Nanobody variants against a DUF7683 domain-containing protein

The target, a DUF7683 domain-containing protein from Bacteroidota: METEVQRLISWFDKETDSLISEYNIEVLISLDELKTIFDPYPDDPLMYMVYDISPEIGVSLNKYFPFSFDFEKYSYQLDCFTAGT

The starting nanobody (both chains are numbered sequentially, not by an antibody scheme): QVKLQESGGGLVQPGGSLRLSCASSVPISSFNVMGWYRQAPGKQRELVAGILVIGRTIYADSVKGRFTISRDDAKNTVFLQMNSLTTEDTAVYYCNAQSVSPEGVSDYWGQGTQVTVSS

In silico complex, binder last:
């Protein structure tokens, strides 16, 4: 059950580790669709942990929504936070 | 600079229809996602419908089967066809557009158009 969570892509400069930006994808892709792409760990069935986005995963995400990746400059993660109490 | 202008709101009886338009001052092919949000008095703003530049559409569960989002790139306009309206659809409807690049995200909003469903 994924009540009141918001999922987003975060990306970081590979040289400085500084956060560049975040993009909320909650309305763009469902948890079930994310599970087919990321194949989550058995102990994380709701995907609350952070998952690295590889170039392969990036291609799969782009089937659901456009996103311009630059894996030469940036590292990307799928992240999750609780939006309510 | 990007400007979004909504039109087509108004007063309609339950069971009626309205068509909202959102005209953009720039080509809508430049946005990754365009869509409609609504906010009723005392409620949080919520997604109604979205359309991606790749053509995929997204709908809130409460409007599926009743509302249809579409785009006309030649007119730089996104439309929301709203059928079978109920009083629960009464809200201000906002057009939204997002651009995403490796350097960041830009978000654009219209001024809103009132939709009132009342007998």
């Amino acid at each position: 059950m994924e009540t009141e969570v918001q999922r987003l892509i975060s990306w970081f400069d590979k040289e400085t580790d500084s956060l560049i930006s975040e993009y909320n994808i909650e309305v763009l892709i469902s948890l079930d669709e994310l599970k087919t792409i990321f194949d989550p760990y058995p102990d994380d069935p709701l995907m609350y942990m952070v998952y690295d986005i590889s170039p392969e995963i990036g291609v799969s995400l782009n089937k659901y929504f456009p996103f311009s990746f630059d894996f030469e400059k940036y590292s990307y993660q799928l992240d999750c936070f609780t939006a309510g109490t | 600079q990007v400007k979004l202008q909504e039109s087509g709101g108004g007063l309609v009886q339950p069971g009626g229809s309205l068509r909202l338009s959102c005209a953009s001052s720039v080509p809508i092919s430049s946005f990754n996602v365009m869509g409609w949000y609504r906010q009723a008095p005392g409620k949080q703003r919520e997604l109604v419908a979205g359309i991606l530049v790749i053509g995929r559409t997204i709908y809130a569960d409460s409007v599926k089967g009743r509302f249809t989002i579409s785009r006309d790139d030649a007119k730089n306009t996104v439309f929301l066809q709203m059928n079978s309206l109920t009083t629960e659809d009464t809200a201000v409807y906002y057009c939204n557009a997002q651009s995403v690049s490796p350097e960041g995200v830009s978000d654009y909003w219209g001024q809103g158009t009132q939709v009132t469903v009342s007998s």

All structures and binding outcomes here are computer predictions, not measurements.

Variant 1. Does pairing L52->I in the nanobody's CDR2 with V105->I in its CDR3 strengthen or weaken the complex? Prediction: It weakens it, and no reliable binding pose emerges. In the parent sequence, for now the starting design, L52 rests against target F65 and P66, and V105 against target Y23. Both replacements are hydrophobic, so the trouble probably lies in shape, though either mutation could be responsible. Neither is kept.

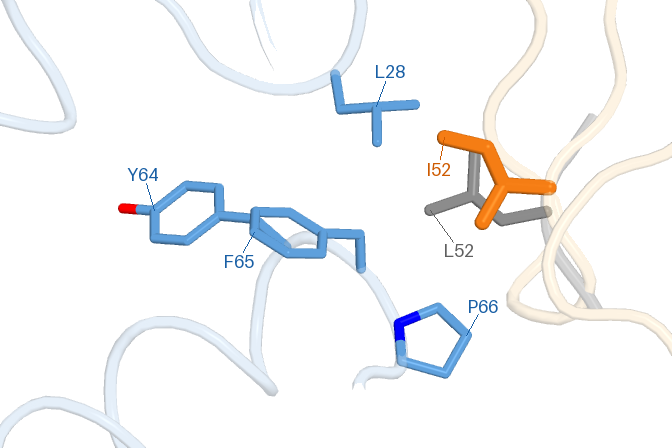
L52->I beside target L28, Y64, F65 and P66, with the old side chain in gray, the new one in orange and target residues in blue. Each close-up shows one of several predicted models, with close polar atoms joined by dashes; the text goes by what most predictions agree on, which may be fewer bonds.

Variant 2. Should R56->K in CDR2 with S101->A in CDR3 be considered a gain-of-binding variant? Prediction: No, it is about neutral, and the parent sequence stays. R56 hydrogen-bonds to the backbone of target L28 and Y64, lies against Y64 and forms a salt bridge with target E33. Lysine keeps only the L28 bond, which suggests the rest may be dispensable. Position 101 just grazes target W11 and S68 as either serine or alanine.

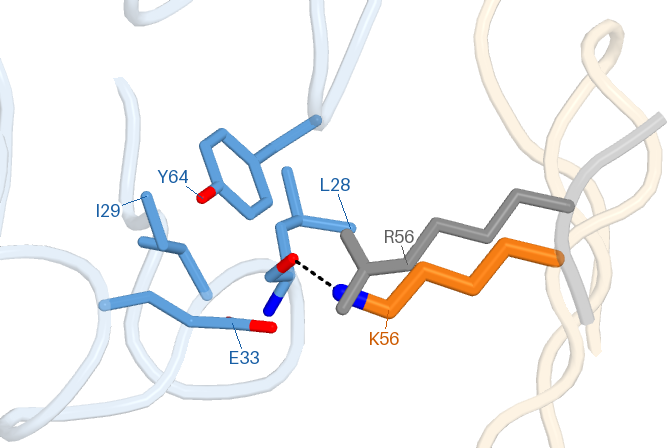
R56->K with target L28, I29, E33 and Y64.

Variant 3. After the S101->T mutation in CDR3, does binding go down? Prediction: No, it goes up. Threonine brushes target W11 and S68 as lightly as serine does, so the contacts do not explain the gain. Its extra methyl group branches the side chain next to the backbone, which may steady the loop. The parent sequence now carries T101.

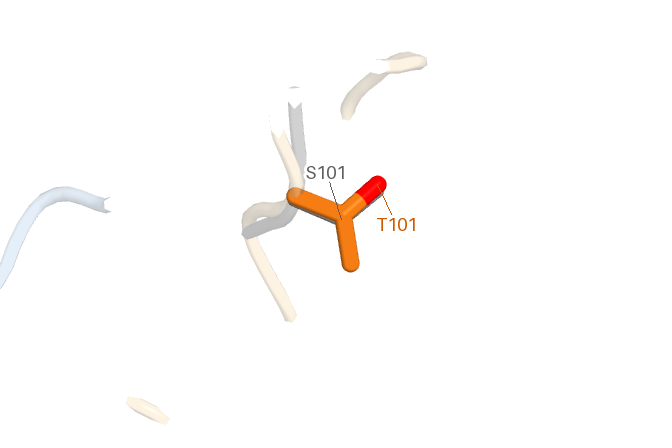
S101->T, with no target residue close enough to be drawn.

Variant 4. Does combining Q98->Y and P102->T, both in CDR3, sacrifice binding strength? Prediction: Yes, strength is sacrificed. Y98 leans on target Y23 but lacks the hydrogen bond that Q98 makes to it. T102 retains proline's backbone hydrogen bond to target W11 and its packing with target S68, D70 and Y74. Elsewhere, nanobody V105 gains a backbone hydrogen bond to target S21, while nanobody N32 loses its packing with target P66. The missing Y23 bond or a looser loop could explain the decline, and both mutations are dropped.

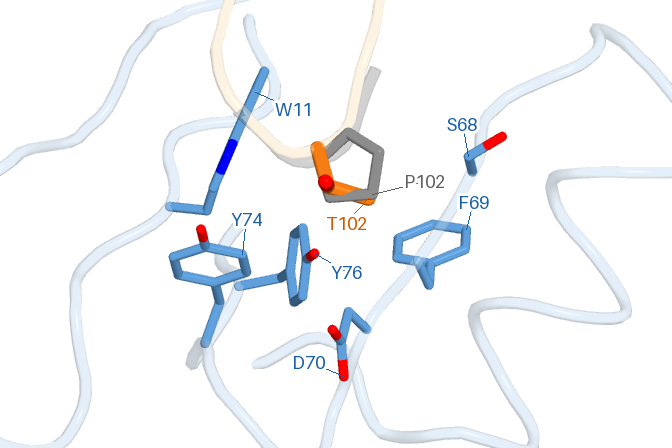
P102->T among target W11, S68, F69, D70, Y74 and Y76.

Variant 5. What is the expected affinity change for P102->G in CDR3? Prediction: A large decrease, with no dependable placement on the target. Glycine removes the ring that nestles against target S68, D70 and Y74. It also frees a backbone that proline restrains, perhaps making the hydrogen bond to target W11 harder to maintain. P102 stays.

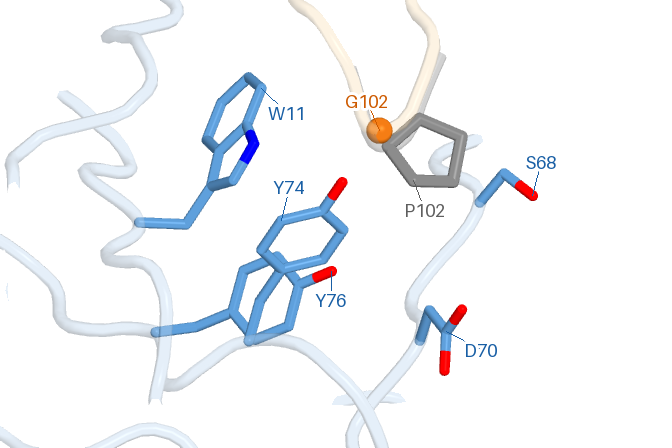
P102->G with target W11, S68, D70, Y74 and Y76.

Variant 6. Does L52->Y in CDR2 strengthen or weaken the complex? Prediction: It weakens it greatly, leaving the binding pose uncertain. Leucine offers a nonpolar surface to target F65 and P66. Tyrosine can pair well with aromatic and proline rings in general, but here its longer, rigid side chain probably does not fit. L52 is retained.

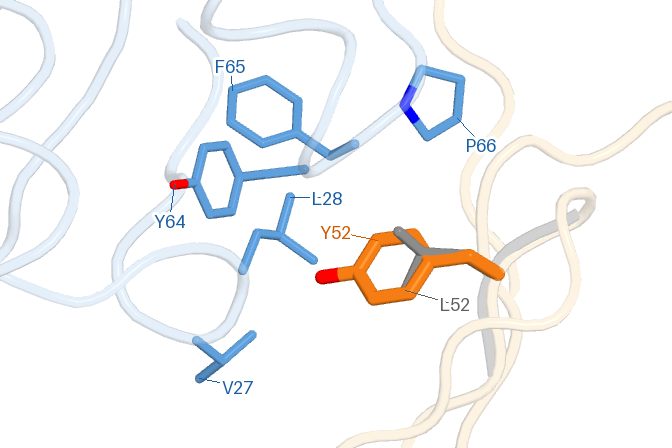
L52->Y laid onto the earlier design's pose, with target V27, L28, Y64, F65 and P66.

Variant 7. Should G104->P in CDR3 be considered a gain-of-binding variant? Prediction: No, it loses a great deal of binding and has no convincing docked structure. G104 only skims target W11 and S21, so there is little direct contact to lose. More likely, the loop needs a backbone shape or a close approach that glycine allows and proline prevents. The parent sequence keeps G104.

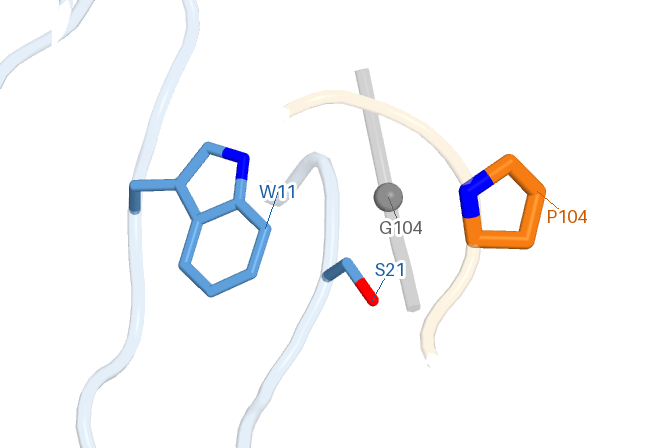
G104->P near target W11 and S21.

Variant 8. With R56->P in CDR2, does binding go down? Prediction: Yes, it goes down. In the current parent sequence, R56 hydrogen-bonds to the backbone of target L28 and Y64, whereas proline makes no lasting contact with the target. Nanobody N32 also loses its packing with target P66. Unlike lysine, proline has neither the reach nor a hydrogen-bond donor for the L28 backbone, a plausible reason for the loss. R56 stays.

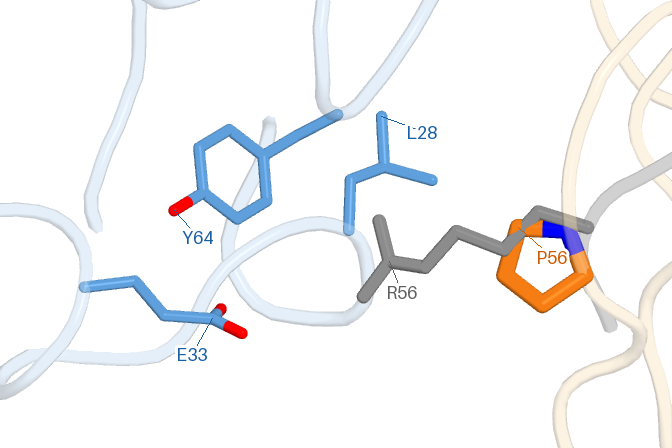
R56->P with target L28, E33 and Y64.

Variant 9. Does V105->P in CDR3 sacrifice binding strength? Prediction: Yes, heavily, and the complex cannot be modelled with confidence. Valine sits against the ring of Y23, on a strand of the target. Proline is similar in size, but it restricts the backbone and removes its NH group, which may bend this stretch of CDR3 out of position. The mutation is discarded.

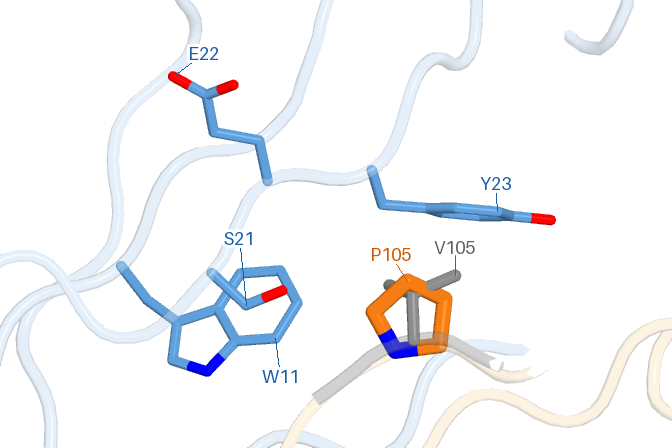
V105->P beside target W11, S21, E22 and Y23.

Variant 10. What is the expected affinity change for V100->P in CDR3? Prediction: A decrease. Like valine, proline lies against target Y23 and F67, and nanobody Q98 even gains packing with Y23. The contacts therefore do not account for the loss. Proline may strain the loop or fit these aromatic rings less closely, and V100 remains.

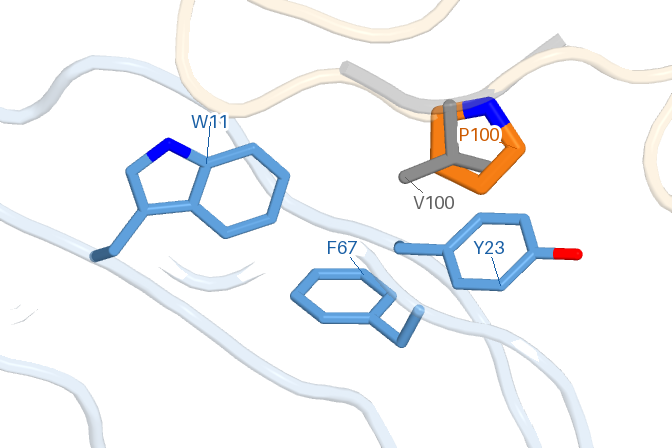
V100->P with target W11, Y23 and F67.

Variant 11. Does R56->I in CDR2 strengthen or weaken the complex? Prediction: It weakens it. Arginine's hydrogen bonds to the backbone of target L28 and Y64 give way to a glancing touch on Y64. Nanobody N32 also loses its packing with target P66, and nanobody Q98 its hydrogen bond to target Y23. Together with the lysine and proline variants, this suggests that position 56 needs a long hydrogen-bond donor. Arginine is kept.

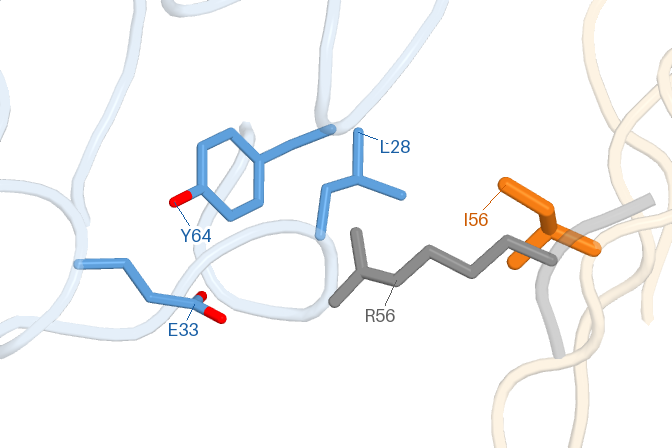
R56->I with target L28, E33 and Y64.

Variant 12. Should L52->E in CDR2 be considered a gain-of-binding variant? Prediction: No, binding falls sharply, and no trustworthy pose is found. Glutamate would bring a negative charge to the nonpolar rings of target F65 and P66, which cannot replace the water it would shed. Since tyrosine also fares badly, the site seems to need both leucine's nonpolar character and its shape. L52 stays.

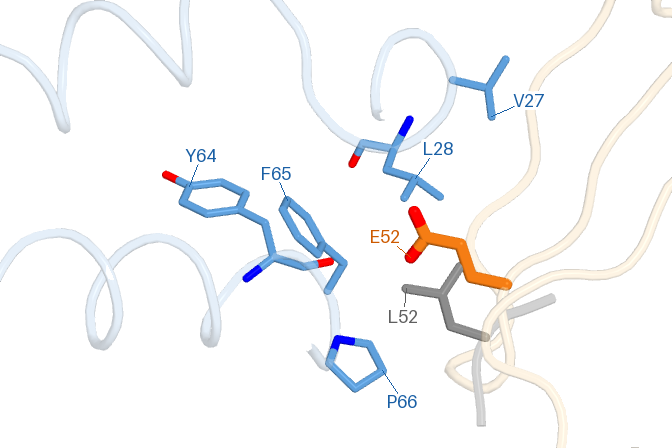
L52->E beside target V27, L28, Y64, F65 and P66.

Variant 13. After T101->V in CDR3, does binding go down? Prediction: No, it rises. Position 101 still has only marginal contact with target W11 and S68, but nanobody V105 now also presses against W11. Valine keeps threonine's branched shape while replacing the hydroxyl with a methyl group. The benefit appears indirect, perhaps from a loop better arranged to meet the tryptophan. V101 enters the parent sequence.

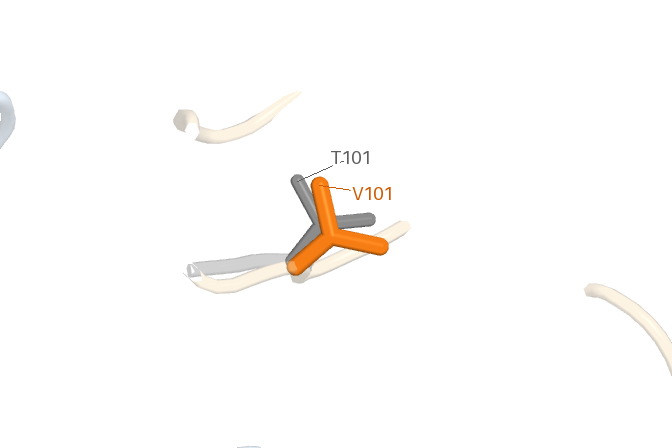
T101->V, with no target residue near enough to be shown.

Variant 14. Does combining V101->W and E103->L in CDR3 sacrifice binding strength? Prediction: Yes, by a wide margin, and the nanobody finds no reliable seat on the target. In the parent sequence, V101 grazes target W11 and S68, and E103 grazes target I20 and Y74. A bulky tryptophan could distort the loop, or leucine could be poorly suited to a position that may favor a polar residue. The effects cannot be separated, and neither mutation is kept.

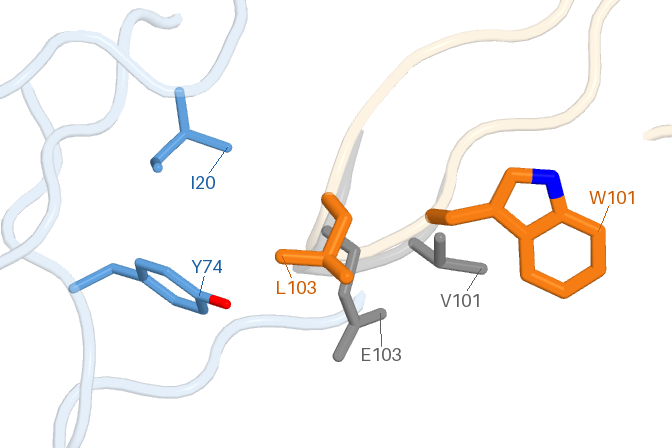
V101->W and E103->L with target I20 and Y74.

Variant 15. What is the expected affinity change for Q98->P with V101->S, both in CDR3? Prediction: A large decrease. Proline gives up the hydrogen bond from Q98 to target Y23 and hardly reaches that residue, while S101 remains at the fringe of target W11 and S68. Nanobody N32 picks up a hydrogen bond to Y23, but L52 loses its packing with target F65, R56 its bond to the target Y64 backbone, and V105 its packing with target W11. Serine undoes the earlier gains at 101, so proline need not bear all the blame. Both mutations are dropped.

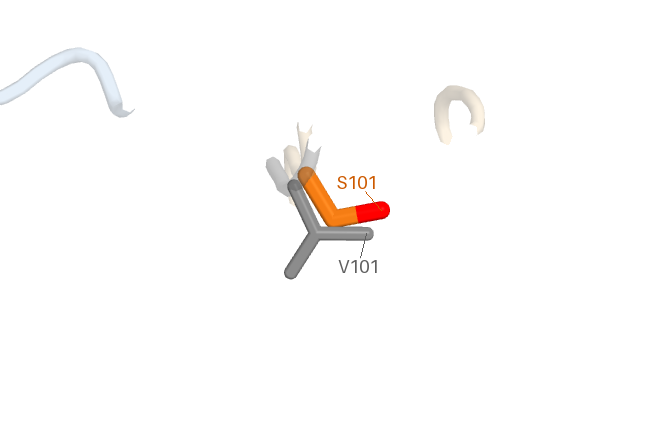
V101->S, with no target residue within drawing distance.

Variant 16. Does V100->Y in CDR3 strengthen or weaken the complex? Prediction: It weakens it severely, and the binding arrangement becomes uncertain. Valine tucks against target Y23 and F67, where another large ring probably has no room. The milder loss with proline also fits a site that favors a compact side chain, particularly valine. V100 is retained.

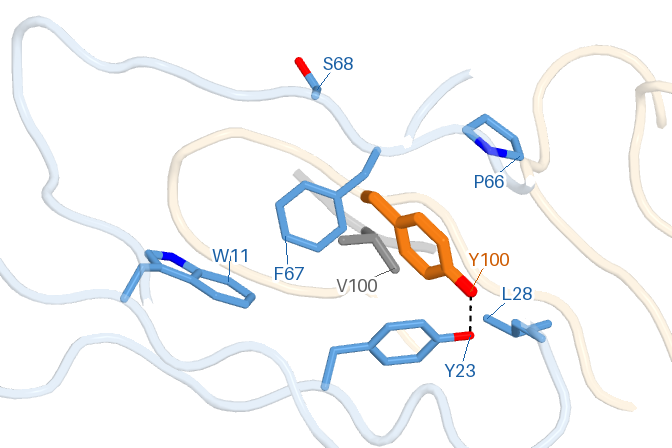
V100->Y among target W11, Y23, L28, P66, F67 and S68.

Variant 17. Should N32->D in CDR1 with Q98->N in CDR3 be considered a gain-of-binding variant? Prediction: Yes, it gains binding. In the current parent sequence, N32 lies against target P66 and hydrogen-bonds to its backbone, and D32 keeps only the packing. N98 preserves glutamine's hydrogen bond to target Y23 and adds packing with it, while nanobody V100 gains contact with target W11. The shorter amide may let CDR3 sit closer, but neither mutation is tried alone, so the credit belongs to the pair. Both join the parent sequence.

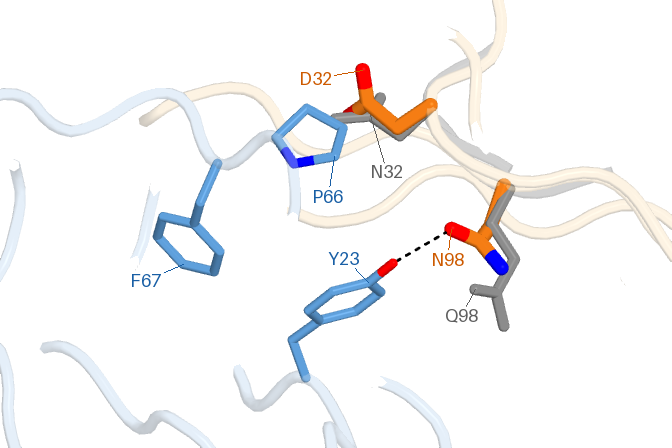
N32->D and Q98->N with target Y23, P66 and F67.

Variant 18. With T57->E in CDR2, does binding go down? Prediction: No, it stays about level. Although position 57 lies between the nanobody's contact residues R56 and I58, neither threonine nor glutamate engages the target consistently. The side chain probably faces solvent, where a charge is easily tolerated. With no clear gain, T57 stays.

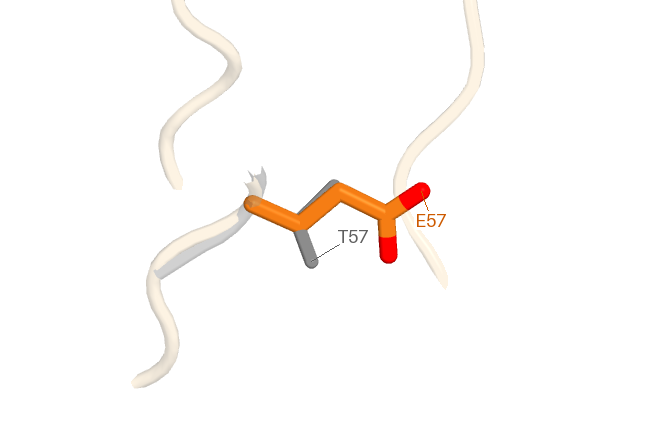
T57->E, with no target residue close enough to appear.

Variant 19. Does G104->A in CDR3 sacrifice binding strength? Prediction: Yes, strength is lost. Glycine lightly brushes target W11, I20 and S21, whereas alanine keeps no stable contact. Even a methyl group seems to disturb the loop's shape or its approach to the target strands, in line with the larger loss for proline. G104 is kept.

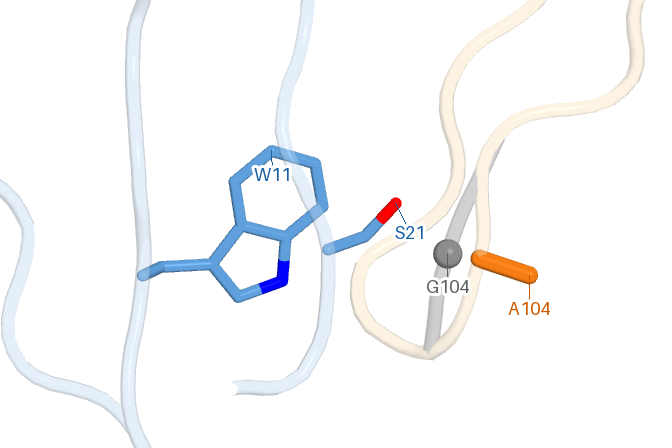
G104->A near target W11 and S21.

The best design overall is variant 17, which differs from the start by N32->D, Q98->N and S101->V. It is predicted to bind far better than the starting nanobody, though confidence in its modelled interface is only moderate.

Its sequence: QVKLQESGGGLVQPGGSLRLSCASSVPISSFDVMGWYRQAPGKQRELVAGILVIGRTIYADSVKGRFTISRDDAKNTVFLQMNSLTTEDTAVYYCNANSVVPEGVSDYWGQGTQVTVSS

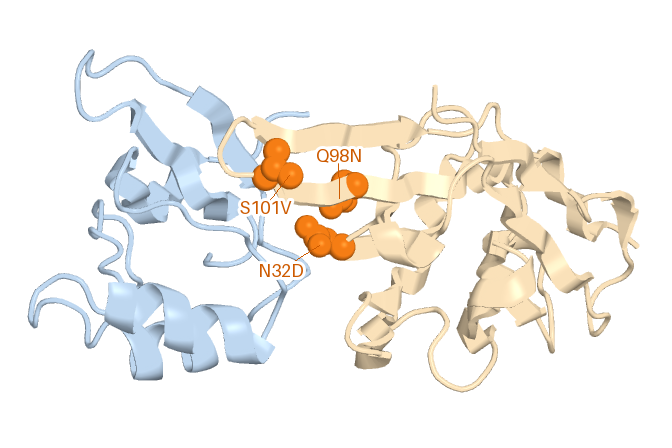
The whole final complex, with the target in pale blue, the nanobody in pale orange and the side chains that differ from the start as orange spheres.

For this target, the predictions favor compact nonpolar side chains against its aromatic and proline rings. In CDR3, V100 meets target W11, Y23 and F67, and V105 meets W11 and Y23. Nanobody P102 fits against target S68, D70 and Y74 while its backbone hydrogen-bonds to W11. These contacts appear to be supported by a small branched residue at nanobody position 101, valine being the best tried, and by glycine at 104. At position 98, a short amide that hydrogen-bonds to target Y23 is favored, at least in combination with D32, which rests on target P66.

In CDR2, the predictions favor leucine at 52 against target F65 and P66, and a long donor at 56, arginine or possibly lysine, that reaches the target L28 backbone. Nanobody V53, I58 and framework L47 add nonpolar contacts with target P66, L28 and V27, respectively, though they are never varied. Position 57 tolerates a negative charge.

The predictions argue against tyrosine at nanobody positions 52 and 100, glutamate at 52, proline or isoleucine at 56, glycine at 102 and alanine at 104. They also disfavor new prolines at 100, 104 and 105, where the shape of CDR3 seems to matter as much as its contacts.